# Designing a nanobody against an archaeal PIN domain-containing protein

The target was a PIN domain-containing protein from Archaea.

Target sequence: MSDNIFDSSAIINCIKAGKADKLLGQYTIELTKFEIGNYIWKRRSGLTEEECLKILRSILVLIESMNLLQVNFEEVMMIALKENITFYDASYLQAAIQYKLKLVTDDLKLYGVACKYVKSLRSLNL

Starting nanobody, numbered sequentially along the chain: QVQLVESGGGLVQAGDSLRLSCAASGRTSSISAMAWFRQAPGKEREFVAAIRWSDGSTYYADSVRGRFTISKDNAKNTVNLRMNSLKSEDTAIYYCAALTVREDVGVDLSLLFDYWGQGTQVTVSS

In silico complex, binder last:
């Protein structure tokens, strides 16, 4: 089993598909926590405050079972500008390049760009 | 609907070994992984080790790799953590947690660490 870095889209979809066990011991970056918080916030209209907090805590526990990598911000910017992707998406790609990891993402634009640099997968192929 | 009971904690000296067990009961067919987390007083909870139920793959935090071994006994729905070469920094309450299938209200997330044991104290004296 080769080592993978997951972006927030892939983490969320693994959880939804009952594949969260594929995340154990794998990699992501700190940005994922913020993106997951925002995912829950965007879906708040059907949830109470307590429900939002419970979901957030549960996903953060799962991320605790993963390894958080640091990124090189200057290299992130260079990738973002070169490939015309967001600084946030480029952060995942830079980490994948730096640590020689496969990138798992369900963001189609990031997937297409990342394939130039590293082996890339969608969550459904795990 | 899943109950987890830890056992095996205690007071040991640095360099000693200790074996923790976690017995799962209830609707154990929903378990996709089991993990150990730990928390020292005044510190954040941290991941220790996990085992995927389907194939027995194991994952470890860097701080315990090479010293701790997680294993499972499918027949008894138990997970064990053998802890060798214990250090004072391993002193903590150790919690067993199960990654299970669930339906979350208002967000279709299905597999999270929602079941936890009460914890067992491990104290390593110098």
């Amino acid at each position: 089993m080769s080592d993978n870095i997951f972006d927030s889209s892939a983490i969320i979809n693994c959880i939804k598909a009952g594949k969260a066990d594929k995340l154990l011991g794998q990699y992501t970056i700190e940005l994922t926590k913020f993106e997951i918080g925002n995912y829950i916030w965007k879906r708040r209209s059907g949830l109470t405050e307590e429900e939002c907090l419970k979901i957030l805590r549960s996903i953060l526990v799962l991320i605790e079972s993963m390894n958080l990598l640091q990124v090189n911000f200057e290299e992130v910017m260079m990738i973002a500008l070169k490939e015309n992707i967001t600084f946030y998406d480029a952060s995942y790609l830079q980490a994948a390049i730096q640590y020689k990891l496969k990138l798992v993402t369900d963001d189609l634009k990031l997937y297409g760009v990342a394939c130039k640099y590293v082996k890339s997968l969608r969550s459904l192929n795990l | 609907q899943v109950q987890l009971v830890e056992s095996g904690g205690g007071l040991v000296q640095a360099g000693d070994s200790l074996r923790l067990s976690c017995a799962a009961s209830g609707r154990t067919s929903s378990i996709s992984a089991m993990a150990w987390f730990r928390q020292a007083p005044g510190k954040e909870r941290e991941f220790v080790a996990a085992i995927r139920w389907s194939d027995g793959s194991t994952y470890y935090a860097d701080s315990v790799r090479g010293r701790f071994t997680i294993s499972k006994d499918n027949a008894k729905n138990t997970v064990n953590l053998r802890m060798n070469s214990l250090k004072s920094e391993d002193t903590a309450i150790y919690y067993c947690a199960a990654l299970t299938v669930r339906e979350d209200v208002g967000v279709d997330l299905s597999l999270l660490f929602d079941y936890w044991g009460q914890g067992t104290q491990v104290t390593v004296s110098s």

All structures and binding effects here are computed estimates that would need checking at the bench.

## CDR2 and the target's Ile15–Gly25 stretch

The first candidate was Tyr59Arg, at a CDR2 tyrosine lying against target Leu24 and Gly25. It was predicted to be a poorer binder than the start. No reliable pose emerged, perhaps because a flexible, charged chain covers that patch less well than a ring.

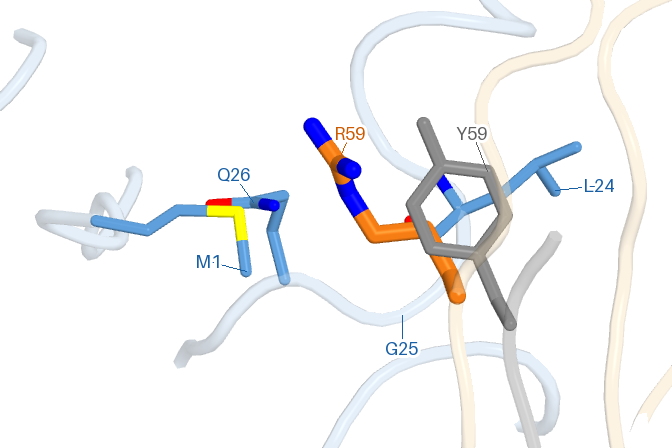
Tyr59Arg near target Leu24 and Gly25, with the old side chain gray, the new one orange and target residues blue. Each close-up shows one of several predicted models, with close polar atoms joined by dashes; a bond that most other predictions lack is treated as absent in the text.

Next came Ala50Val/Arg52Gln/Tyr59Glu/Ser110Lys. In CDR2, Ala50 and Tyr59 touched target Leu24, and Arg52 hydrogen-bonded to the target's Asp21 backbone; in CDR3, Ser110 bonded to its Ile15 backbone. The edits sharply decreased predicted affinity. The pose was uncertain, and no single edit could be blamed.

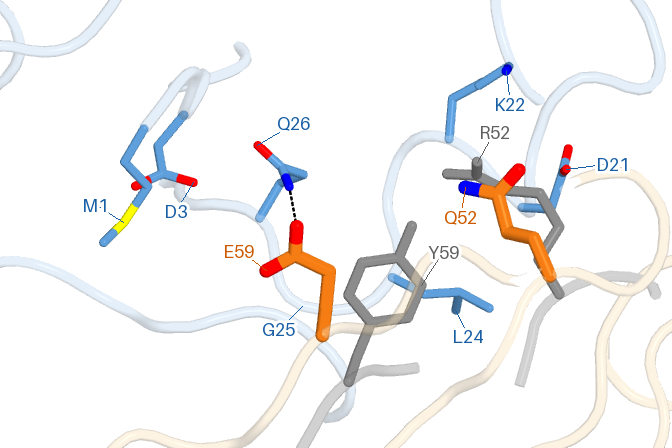
Tyr59Glu and Arg52Gln near target Asp21, Lys22, Leu24 and Gly25.

Leu111Val shortened a CDR3 side chain resting on target Gly18, Lys19 and Ala20. Affinity was expected to increase, making this the best design so far. Val111 had no persistent target contact, so the contacts did not explain the gain.

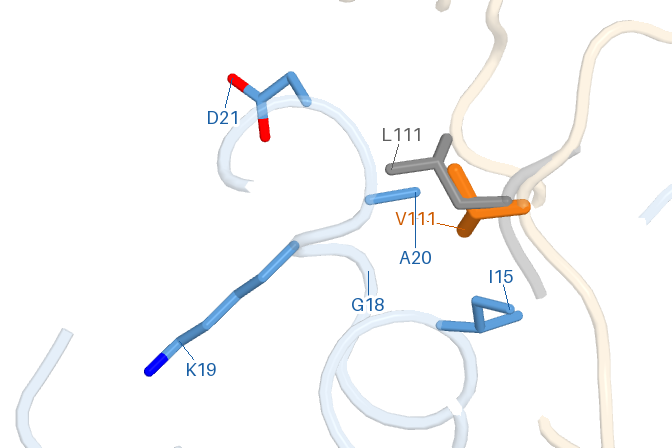
Leu111Val near target Gly18, Lys19 and Ala20.

Tyr59Trp enlarged the ring over target Leu24 and Gly25. The modelled hold was looser, and the edit was dropped. Tryptophan touched the same residues, while binder Arg102 came near the like-charged target Lys54. Aromatic character alone apparently was not enough.

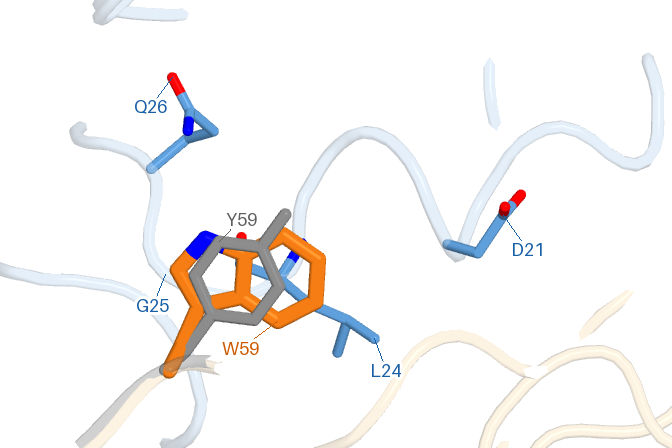
Tyr59Trp beside target Leu24 and Gly25.

## CDR3 and the target's helices

Val101Thr/Gly106Val/Ser110Lys/Asp114Ala changed loosely engaged CDR3 positions. Val101, Ser110 and Asp114 grazed target Gly18, Ile15 and Ser58 respectively, and Gly106 had no lasting contact. This candidate was predicted to bind more strongly and became the best design so far.

Val106 now met target Leu47 and Ile55, Lys110 brushed Ile15 and Lys16, and Thr101 and Ala114 stayed clear. Binder Asp104 gained a salt bridge to target Lys54, Val107 reached target Arg43, and Val111 formed a backbone hydrogen bond with target Ile15. Added hydrophobic burial plausibly helped, though the edits shared the credit.

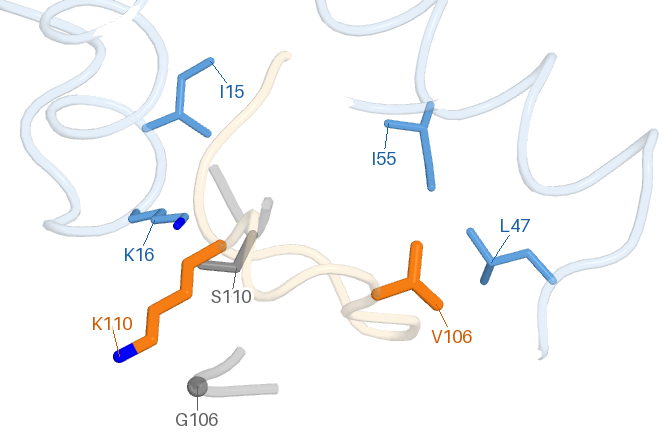
Ser110Lys and Gly106Val with target Ile15, Lys16, Leu47 and Ile55.

Lys110Ala trimmed the lysine skimming target Ile15 and Lys16. It was predicted to leave a poorer binder, so lysine stayed. Ala110 sat against target Lys54 and made a backbone hydrogen bond to Ser58, while the binder lost its Asp104 salt bridge and Val111 backbone bond. Lysine may have helped position the loop.

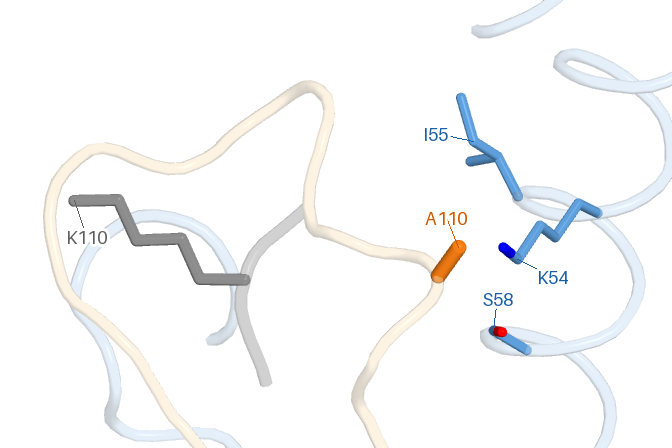
Lys110Ala with target Lys54, Ile55 and Ser58, the old binder laid onto the new pose.

Arg102Ser replaced a CDR3 arginine in marginal contact with target Ile55. It decreased computed affinity and was not kept. Serine made no steady contact, and binder Val111 moved from target Ile15 and Gly18 to Lys54, suggesting an indirect effect on the loop.

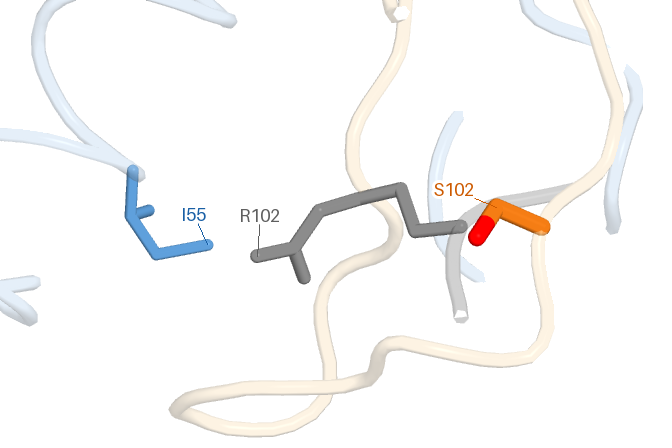
Arg102Ser near target Ile55.

## Around target Asp21 and Leu62

Ser54Tyr added bulk to a CDR2 position just reaching target Asp21. Affinity was expected to fall, so serine remained. The ring found no partner, and binder Arg52 lost its bond to the Asp21 backbone and lay near target Lys22, a possible source of repulsion.

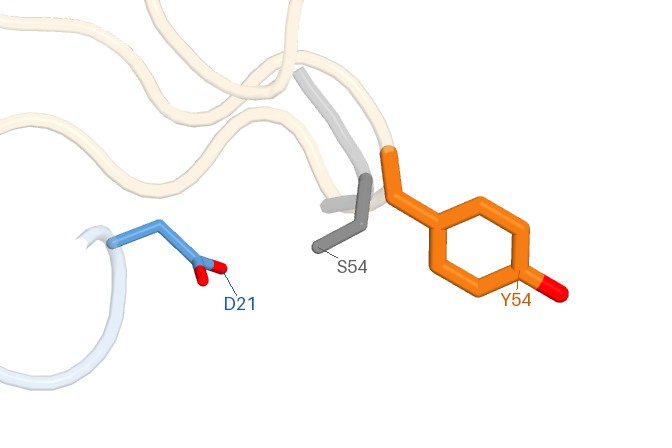
Ser54Tyr near target Asp21.

Leu99Asp/Lys110Arg/Val111Ala/Phe113Asn altered CDR3. Leu99 had touched target Ala20 and Asp21, Lys110 had grazed Ile15 and Lys16, Val111 had met Ile15, Gly18 and Ala20, and Phe113 had covered Val61 and Leu62. The predicted hold was much looser, with no trustworthy pose. Lost hydrophobic surface and an acid near target Asp21 were plausible, unseparated causes.

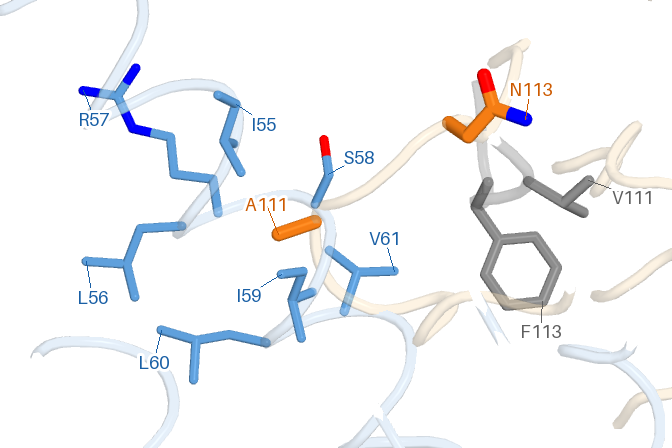
Phe113Asn and Val111Ala near target Ile55 through Val61, the variant laid onto the earlier design's pose.

In Tyr59Arg/Asp104Glu/Asp108Asn/Val111Tyr, the old residues respectively covered target Leu24 and Gly25, paired with Lys54, brushed Lys16, and contacted Ile15, Gly18 and Ala20. This candidate was predicted to bind far more weakly than the best design so far.

The pose shifted. Arg59 reached the target's N-terminus and formed a salt bridge with Asp3, but Glu104 and Asn108 had no stable contacts, and Tyr111 only skimmed target Ser58. The new charge pair apparently could not offset the disruption.

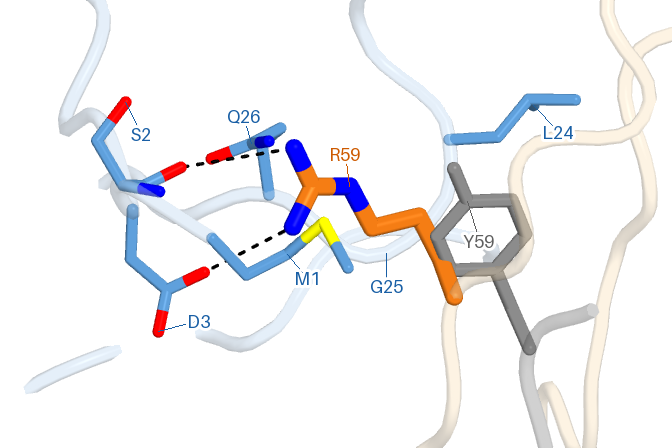
Tyr59Arg with target Met1, Ser2, Asp3, Leu24 and Gly25.

## CDR1 and the middle of CDR3

Met34Ile changed a CDR1 residue with no sustained target contact. It was predicted to make a much poorer binder and was discarded. Isoleucine also stayed off the target, yet binder Arg52 and Asp104 lost salt bridges to target Asp21 and Lys54. This position usually faces a nanobody's core, where a branched side chain may have disturbed support for the loops.

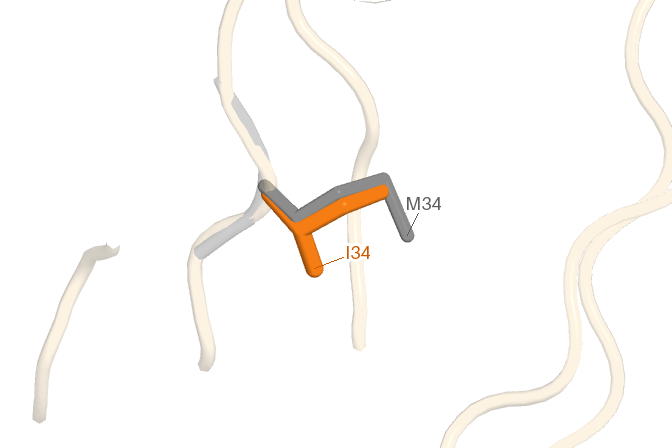
Met34Ile, with no target residue close enough to draw.

Val107Gly removed a CDR3 side chain leaning on target Arg43. It increased predicted affinity and was carried into the best design so far. Gly107 only grazed target Leu47, but binder Asp108 gained a salt bridge to target Lys16, Val106 reached target Glu51, and framework Phe37 reached target Glu64.

Glycine's backbone freedom may have let the loop settle differently. The binder's Asp104 salt bridge and Val111 backbone bond both disappeared, so neither seemed essential.

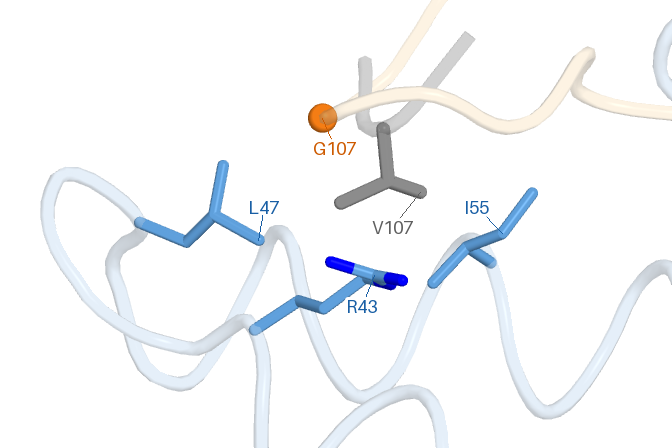
Val107Gly near target Arg43, Leu47 and Ile55.

## The Leu24 and Val61–Leu62 surface

Tyr59Lys replaced the ring on target Leu24 and Gly25. Affinity was expected to drop steeply, so tyrosine stayed. Lysine left Leu24 for target Ser65 and Met66 and hydrogen-bonded to Asn67, while framework Phe37 and Trp116 lost contacts with target Glu64 and Val61. Along with arginine and tryptophan, this suggested that tyrosine's particular shape suited the patch.

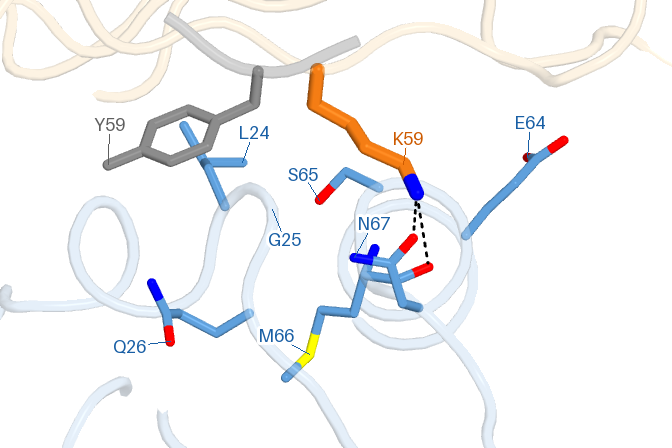
Tyr59Lys with target Leu24, Gly25, Ser65, Met66 and Asn67.

Leu112Met changed a CDR3 leucine nestled among target Ile15, Ala20 and Leu62, with a backbone hydrogen bond to Ser58. The modelled hold loosened, and leucine was retained. Methionine kept most of these contacts but lost Ala20, and binder Asp108 let go of target Tyr39. Branched leucine probably filled the hollow better.

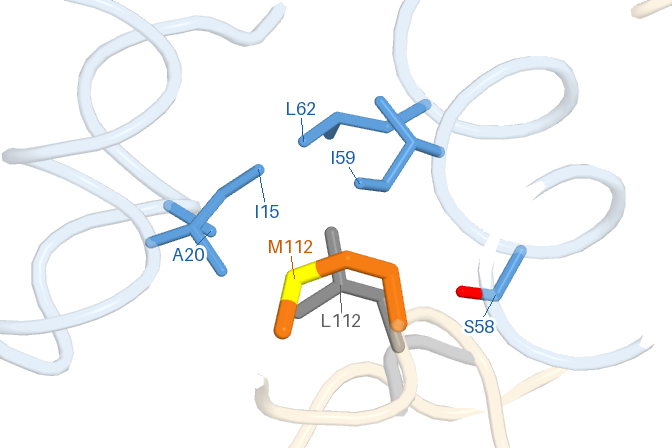
Leu112Met among target Ile15, Ala20, Ser58 and Leu62.

Phe113Met replaced the CDR3 ring over target Val61 and Leu62. This candidate was predicted to bind much more weakly and was set aside. Methionine made no lasting contact, and binder Leu99 and Ser32 both left target Asp21. The rigid ring likely anchored more than its own patch.

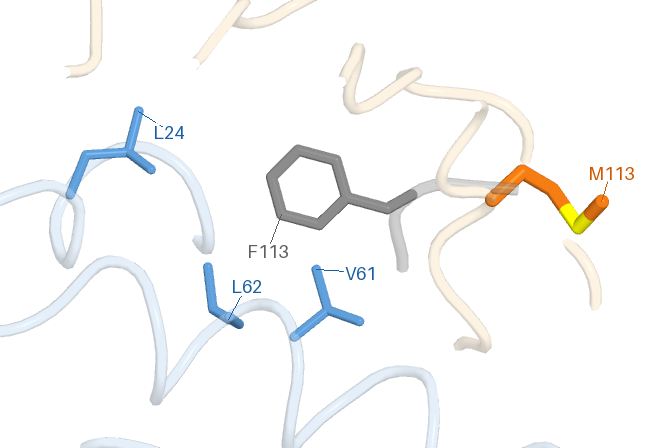
Phe113Met near target Leu24, Val61 and Leu62.

## Both sides of the Ile15–Ala20 hollow

Tyr59Gln/Leu99Tyr/Val111Ile/Leu112Pro involved residues touching, in order, target Leu24 and Gly25; Ala20 and Asp21; Lys54; and Ile15, Ala20, Ser58 and Leu62. The predicted result was a far poorer binder.

Gln59 added a hydrogen bond to target Gln26, Tyr99 moved to target Leu24, and Ile111 met target Ile55 and Ser58. Pro112 lost target Ile15 and the Ser58 bond, consistent with proline's missing backbone NH, though its share of the damage was not isolated.

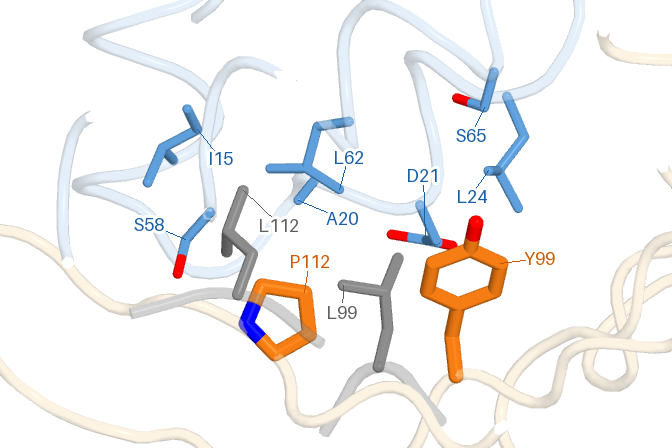
Leu112Pro and Leu99Tyr near target Ile15, Ala20, Leu24, Ser58 and Leu62.

Lys110Leu replaced the lysine, by then resting on target Gly18. It decreased predicted affinity and was not kept. Leucine only brushed target Ile15, Gly18 and Ser58, and binder Asp108 lost its packing against target Tyr39. As with alanine, a nonpolar side chain seemed less suited to this edge position.

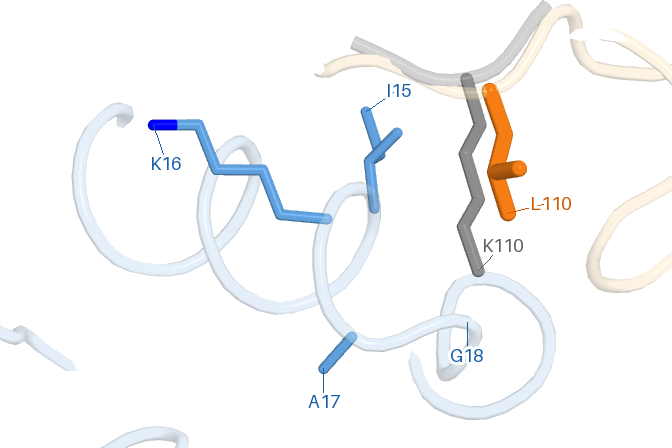
Lys110Leu near target Ile15, Lys16 and Gly18.

## What the target wants from a binder

The best design overall carried Val101Thr/Gly106Val/Val107Gly/Ser110Lys/Leu111Val/Asp114Ala, all in CDR3. It was predicted to bind far better than the start, with a confidently modelled interface.

Final sequence: QVQLVESGGGLVQAGDSLRLSCAASGRTSSISAMAWFRQAPGKEREFVAAIRWSDGSTYYADSVRGRFTISKDNAKNTVNLRMNSLKSEDTAIYYCAALTTREDVVGDLKVLFAYWGQGTQVTVSS

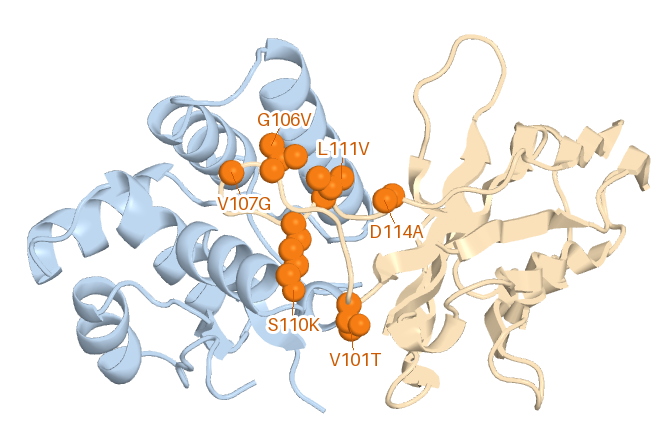
The final complex, with the target pale blue, the binder pale orange and side chains that differ from the start as orange spheres.

The predictions favored well-fitted side chains on the target's hydrophobic patches: binder Phe113 on Val61 and Leu62, Leu112 among Ile15, Ala20 and Leu62, and Tyr59 on Leu24 and Gly25. Binder Val106 and Leu109 covered target Ile55, Leu99 covered Ala20, and framework Phe37 and Trp116 flanked Val61, though none was tested alone.

Polar contacts bordered this surface in the model. Binder Asp108 paired with target Lys16 and Arg43, Arg45 with target Glu64, and Arg52 with the target's Asp21 backbone. Several preferences appeared to act through loop shape: glycine at 107, lysine at 110, valine over leucine at 111, and the original Met34 and Arg102.

The predictions argued against methionine at binder 112 or 113, a basic or larger residue at 59, tyrosine at 54, and alanine or leucine at 110. They also cautioned against judging an edit by one new hydrogen bond or salt bridge, since several candidates gained one and still fared worse.